Designing a nanobody against a PqqD family chaperone

The target is a PqqD family peptide modification chaperone from Nocardioides.

Target sequence: MTRPSRVARSAWTDWYVDGDDSAVFVDDQVLVLSPLATRLLHHVDGEVTVASLADALVREFGAPAGGDATAATEAVVGELTASGVLVEVAG

Starting nanobody, numbered sequentially rather than by an antibody scheme: QVQLVETGGGLVQAGGSLRLSCAASGNSISLYNMGWYRQAPGKQRELVAAIMRRGTAMYADSVQGRFTISRDNAKNAVYLQMNSLTPEDTAVYFCNAQRPSDRSVVSSDQYWGQGTQVTVSS

Every structure and binding outcome here is a computed prediction, not a laboratory measurement.

1. Should the variant with alanine in place of Val105, in the binder's CDR3, bind worse than the starting design? No, it is predicted to bind better, and it becomes the running best. Alanine keeps valine's backbone hydrogen bonds to the target's Ser34 and Glu79, stays against Val76, and exchanges contact with Ala37 for Leu80. The binder's Ser107 also gains a backbone pairing with the target's Val32. A smaller side chain probably lets the loop settle closer to this helical surface.

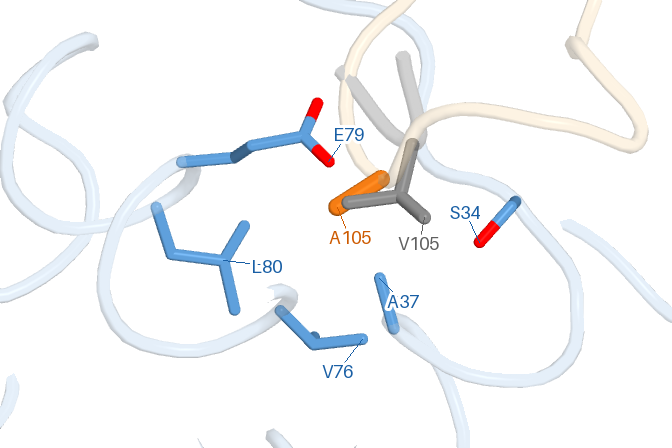
Alanine in place of Val105 near the target's Ser34, Val76, Glu79 and Leu80, with the old side chain gray, the new one orange and target residues blue. Only one of the repeated predictions is pictured each time, with dashes for its possible hydrogen bonds; the description keeps to bonds found in a majority of the models.

2. How would you describe the impact of glutamate in place of Arg103 and threonine in place of Ala105? Negative for predicted binding, most likely. Threonine adds a hydrogen bond to the target's Glu79 but no longer rests against Leu80. Arg103 had no lasting contact, while its replacement grazes Glu79, bringing like charges together. Either substitution could be responsible.

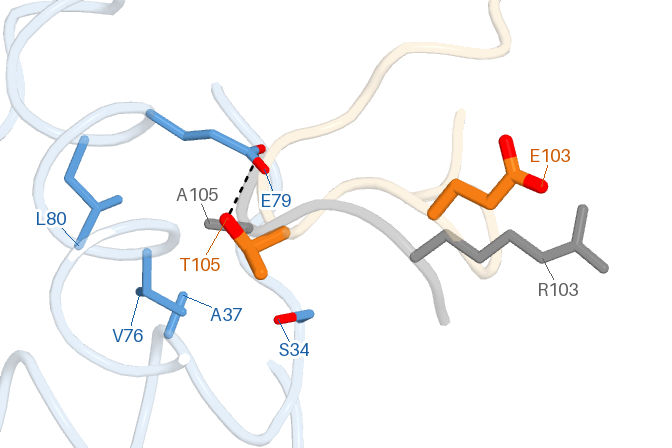
Threonine in place of Ala105 and glutamate in place of Arg103, with the target's Val76, Glu79 and Leu80.

3. Does the variant with arginine in place of Ala105 hold the target more tightly? Seemingly not; its predicted grip loosens greatly, and no reliable bound structure emerges. Pairing with the target's Glu79 might look attractive, but the space alanine occupies beside Val76 and Leu80 appears too cramped for a long, charged side chain.

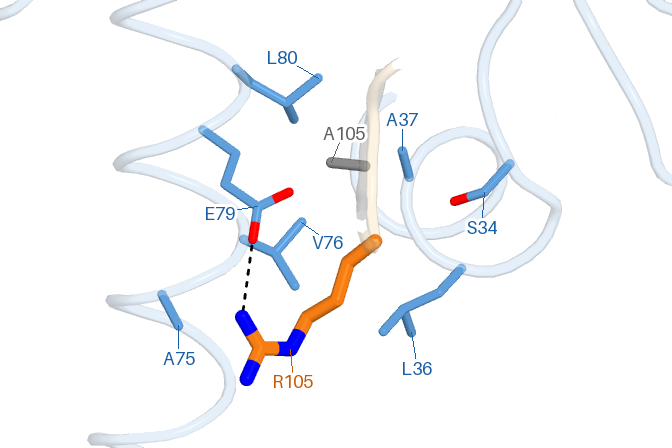
Arginine in place of Ala105, with the target's Ser34, Val76, Glu79 and Leu80.

4. True or false: with aspartate in place of Arg54 in CDR2 and glutamine in place of Ala105, the binder is predicted to bind less tightly. True, and by a wide margin, with no trustworthy placement on the target. Arg54 formed a salt bridge with the target's Asp21, which aspartate would be expected to repel. Glutamine may also crowd alanine's niche, so the causes cannot be separated.

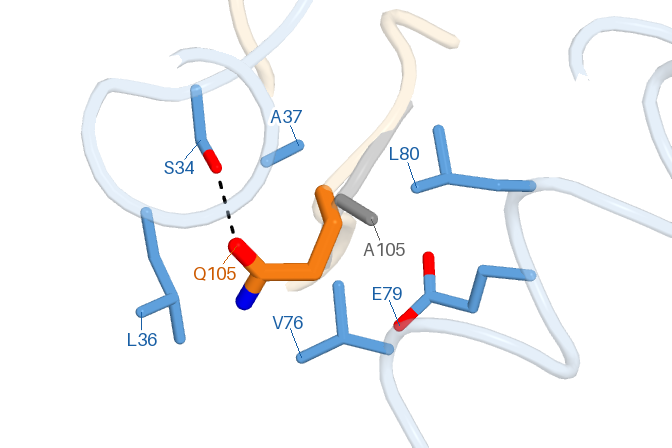
Glutamine in place of Ala105, with the target's Ser34, Val76, Glu79 and Leu80.

5. Is predicted binding lower or higher with alanine in place of Ser104? Neither; it is essentially the same, and the running best stands. Both side chains only brush the target's Ser34 and Glu79, so the serine hydroxyl seems to contribute little.

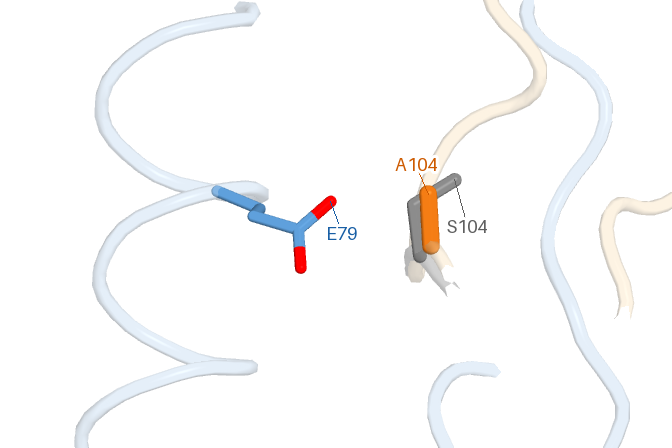
Alanine in place of Ser104, beside the target's Glu79.

6. Does combining glycine in place of Thr56, alanine in place of Pro100 and isoleucine in place of Ala105 reduce predicted affinity? Yes, it does. Glycine gives up CDR2's threonine hydrogen bond to the target's Asp18, and position 100 leaves the target's Asp21 and Val32 for Ser34. Isoleucine keeps alanine's contacts and adds the target's Ala37, but that extra packing does not yield a better design.

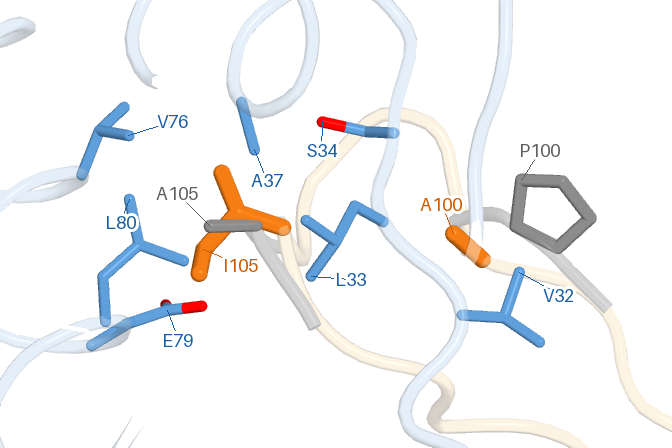
Isoleucine in place of Ala105 and alanine in place of Pro100, with the target's Val32, Ser34, Ala37 and Val76.

7. Should the variant with valine in place of Met52 and leucine in place of Arg54 bind worse than the running best? Yes, it is predicted to. Methionine lay across the target's Asp18, Ser22 and Ala23, whereas the shorter valine reaches only Asp18. Leucine loses arginine's salt bridge to Asp21 and its hydrogen bonding to Asp18, and the binder's Thr56 loses its hydrogen bond too. CDR2 seems less well seated on this acidic stretch.

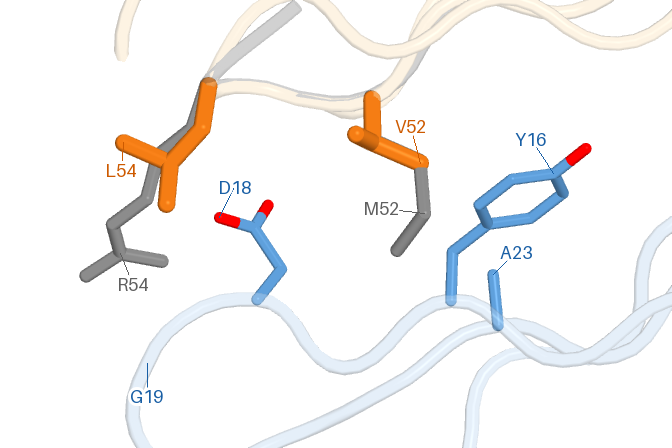
Leucine in place of Arg54 and valine in place of Met52, with the old binder overlaid on the new pose near the target's Asp18, Gly19 and Ala23.

8. What is the impact of arginine in place of Ser104 and glycine in place of Ser107? Negligible for predicted binding, most likely, so neither is kept. Arginine, like serine, merely skims the target's Ser34 and Glu79 and forms no salt bridge. Position 107 pairs with the target's Val32 through its backbone, which glycine does too.

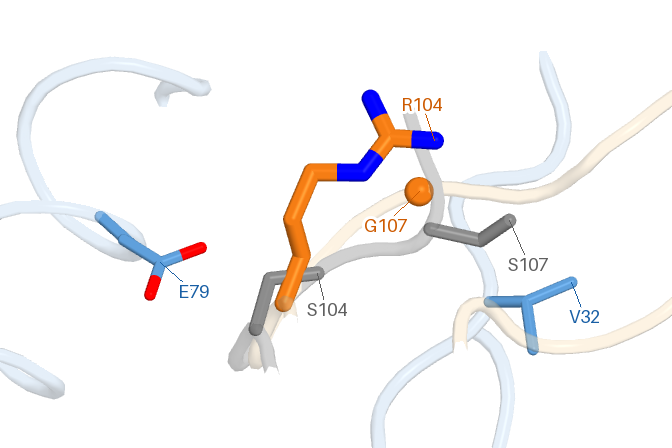
Arginine in place of Ser104 and glycine in place of Ser107, with the target's Val32 and Glu79.

9. Does the variant with asparagine in place of Arg99, in CDR3, hold on more tightly? Seemingly not; its predicted grip loosens. Arginine only grazed the target's Val32 and asparagine makes no lasting contact, so direct contacts explain little. The binder's Pro100 and Ala105 lose some packing, suggesting that arginine supports the loop's shape. Its charge may also suit this acidic target.

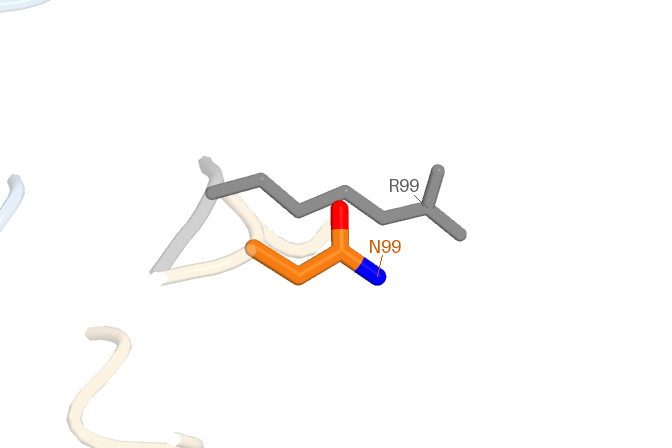
Asparagine in place of Arg99, with no target residue near enough to draw.

10. True or false: alanine in place of Thr56, asparagine in place of Gln98 and proline in place of Arg103 together weaken predicted binding. True, severely, and no dependable complex is found. Alanine cannot make threonine's side-chain hydrogen bond to the target's Asp18. Asparagine may be too short to reach the target's Val30 backbone as glutamine did, and proline could distort CDR3. Their individual shares are unknown.

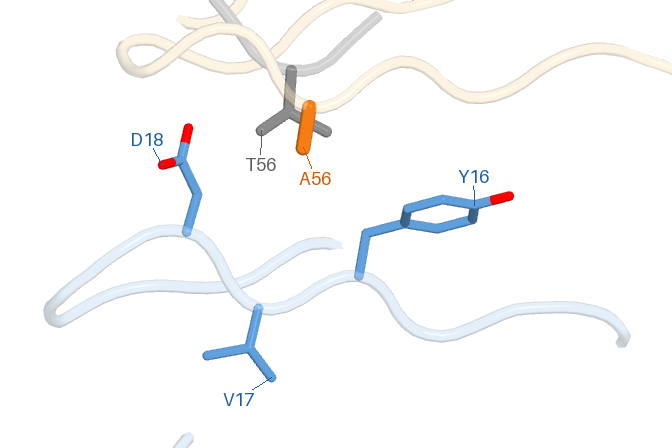
Alanine in place of Thr56, with the target's Tyr16, Val17 and Asp18.

11. Is predicted binding lower or higher with isoleucine in place of Met58, isoleucine in place of Gln98 and proline in place of Asp109? Higher, and all three pass into the running best. Ile58 stays against the target's Tyr16, and Ile98 stays against Val32 while giving up glutamine's hydrogen bond to the Val30 backbone. The binder's framework Tyr37 now bonds to that backbone. Pro109 meets the target's Gln29, where aspartate had no lasting partner. Nonpolar side chains plausibly suit this largely hydrophobic strand surface, though no one substitution can be credited.

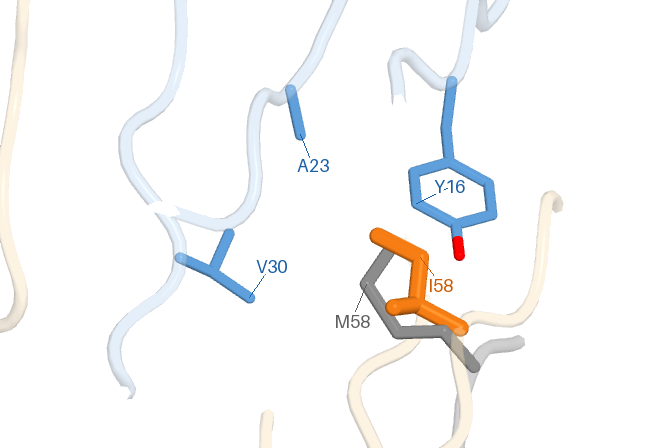
Isoleucine in place of Met58, with the target's Tyr16, Ala23 and Val30.

12. Do aspartate in place of Thr56, tyrosine in place of Ile58 and lysine in place of Ala105 reduce predicted affinity? Yes, drastically, leaving no credible binding pose. Aspartate puts a negative charge where threonine bonded to the target's Asp18, and tyrosine adds bulk beside the target's Tyr16. Lysine resembles the arginine that fared so badly alone at 105, and might be enough to explain the result.

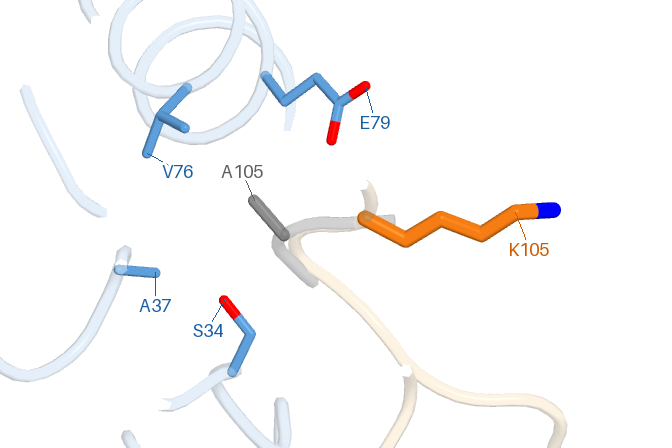
Lysine in place of Ala105, with the target's Ser34, Ala37, Val76 and Glu79.

13. Should the variant with threonine in place of Asn33, in CDR1, and alanine in place of Ser108 bind worse than the running best? No, it is predicted to bind better, and it takes over as the running best. Threonine rests on the target's Val32 as asparagine did, and position 108 still only brushes Gln29, Val30 and Leu31. The binder's Ile58 gains contact with the target's Val30. Lower polarity may suit these strands, but the contacts say little about why.

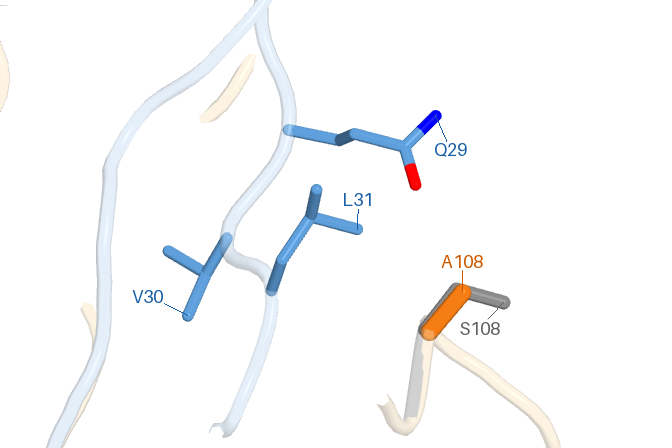
Alanine in place of Ser108, with the target's Gln29, Val30 and Leu31.

14. How would you describe the impact of tyrosine in place of Ser101 and leucine in place of Pro109? Negative for predicted binding, most likely. Serine hardly met the target, whereas tyrosine hydrogen-bonds to its Asp21 and lies along Val32 to Pro35. Leucine, however, loses proline's contact with the target's Gln29, and the binder's Tyr37 and Ile58 lose their links to Val30. These losses may outweigh the added contact.

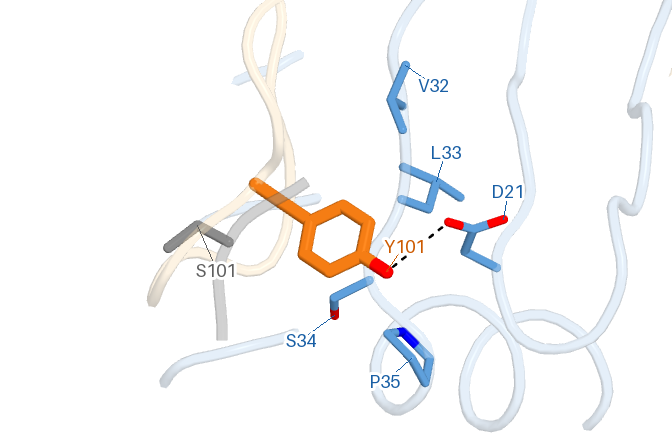
Tyrosine in place of Ser101, with the target's Asp21, Val32, Leu33, Ser34 and Pro35.

15. Does the variant with valine in place of Thr33, phenylalanine in place of Arg54 and leucine in place of Gly55 hold on more tightly? Seemingly not; its predicted grip stays similar, and it is set aside. Valine keeps threonine's contact with the target's Val32, and position 55 remains marginal. Phenylalanine loses arginine's salt bridge, by now to the target's Asp20, yet still packs against Asp18 and bonds to it through the backbone. The charge at 54 therefore seems dispensable in this combination.

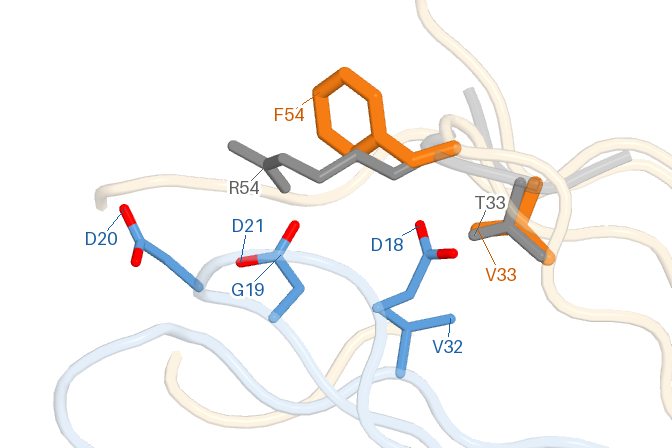
Phenylalanine in place of Arg54 and valine in place of Thr33, with the target's Asp18, Asp20 and Val32.

16. True or false: with methionine in place of Thr33 and histidine in place of Met52, the binder is predicted to bind less tightly. True. Met33 reaches beyond the target's Val32 to Ala23 and Val30, but histidine, like valine earlier, loses Ser22 and Ala23. The binder's Arg53 and Arg54 shed hydrogen bonds to the target's Asp18, although Arg54 gains a salt bridge there. Methionine's flexible chain at 52 may be what seats CDR2.

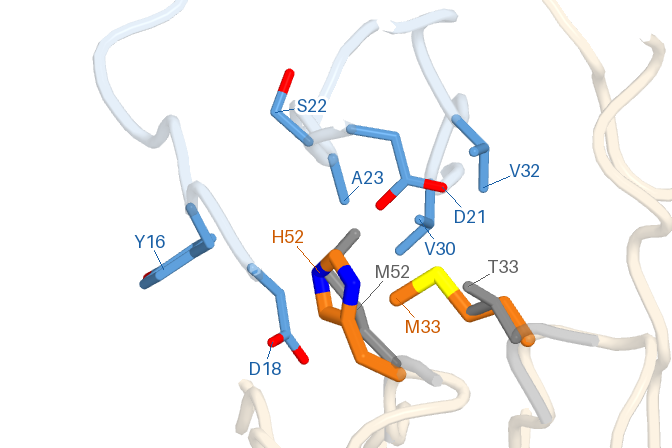
Histidine in place of Met52 and methionine in place of Thr33, with the target's Asp18, Ser22, Ala23 and Val32.

17. Is predicted binding lower or higher with valine in place of Pro100? Neither; it is about equal, so proline stays. Position 100 trades contact with the target's Val32 for Asp21, suggesting that another compact, nonpolar residue can serve here without proline's ring.

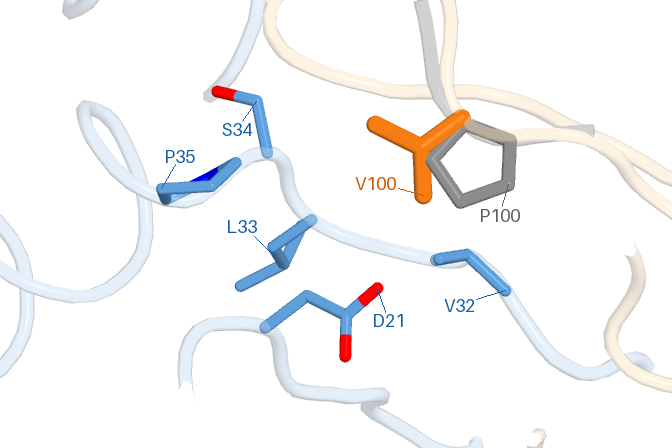
Valine in place of Pro100, with the target's Asp21, Val32 and Ser34.

18. Do leucine in place of Gly55, glutamine in place of Ser104 and glycine in place of Ser107 reduce predicted affinity? Yes, they do, although their own contacts hardly change and each position was altered earlier with little effect. Elsewhere, the binder's Ile98 slips off the target's Val30 and its Val106 off the target's Leu33, while other contacts appear. The cause is unclear.

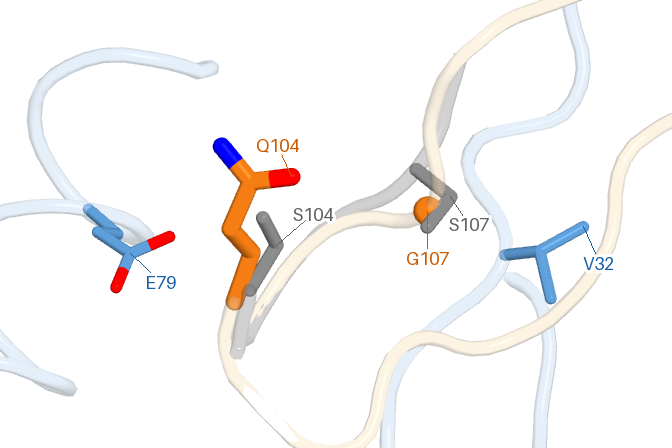
Glycine in place of Ser107 and glutamine in place of Ser104, with the target's Val32 and Glu79.

19. Should the variant with tryptophan in place of Thr56, serine in place of Ala105 and isoleucine in place of Val106 bind worse than the running best? Yes, that is the prediction. Tryptophan leans on the target's Tyr16 and abandons threonine's hydrogen bonding to Asp18. Serine gains a hydrogen bond to the target's Glu79 but loses Val76. Isoleucine keeps valine's contacts with the target's Leu31, Leu33, Leu80 and Ser83, making it the least likely cause.

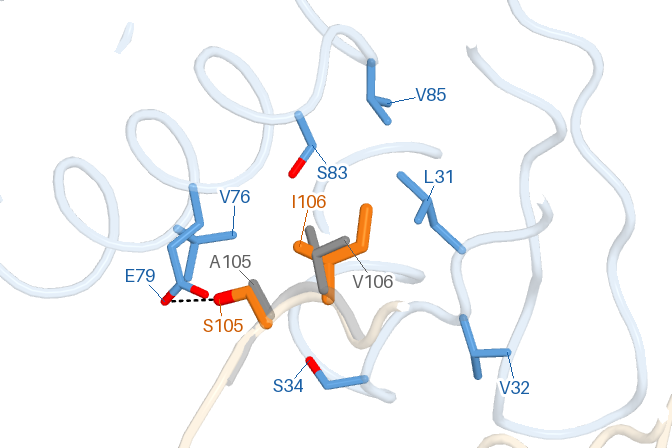
Isoleucine in place of Val106 and serine in place of Ala105, with the target's Leu31, Val76, Glu79 and Ser83.

The best design overall is variant 13, which differs from the start by carrying Thr33, Ile58, Ile98, Ala105, Ala108 and Pro109. It is predicted to bind far better than the starting nanobody, with moderate confidence in the modelled interface.

Final sequence: QVQLVETGGGLVQAGGSLRLSCAASGNSISLYTMGWYRQAPGKQRELVAAIMRRGTAIYADSVQGRFTISRDNAKNAVYLQMNSLTPEDTAVYFCNAIRPSDRSAVSAPQYWGQGTQVTVSS

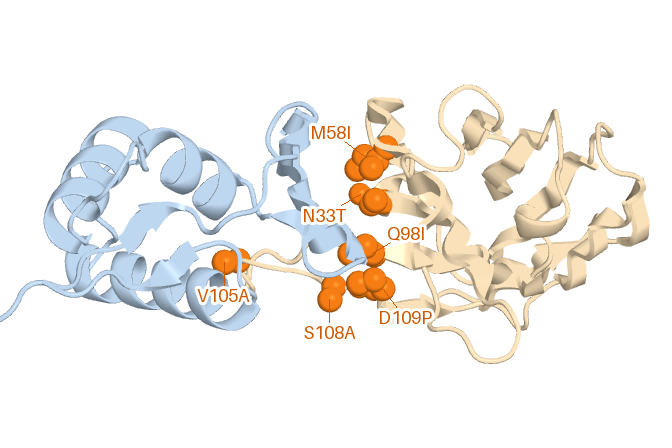
The whole final complex, with the target pale blue, the binder pale orange and side chains that differ from the start as orange spheres.

Against this target, the predictions favor a CDR3 whose backbone pairs with the target's Val32 and Ser34. Binder position 105 does best with a tiny nonpolar side chain facing the target's Val76 and Glu79, while Val106 supplies hydrophobic packing against the target's Leu31, Leu33 and Leu80. Arg99 is worth keeping despite little direct contact.

Along the target's strands, from Gln29 to Val32 and at Tyr16, the predictions favor compact, mostly nonpolar binder residues: Thr33, Ile58, Ile98 and Pro109, accepted in groups rather than singly. Around the target's Asp18, they favor a CDR2 with flexible Met52 and hydrogen-bonding Thr56, since every variant replacing either fares worse, though always alongside other substitutions. The binder's Arg53 and Arg54 complement the nearby aspartates, but phenylalanine can be tolerated at 54.

The predictions argue most strongly against long polar or charged side chains at 105, and more tentatively against acidic residues in CDR2. They also warn against trading established contacts for a bulky residue's larger footprint.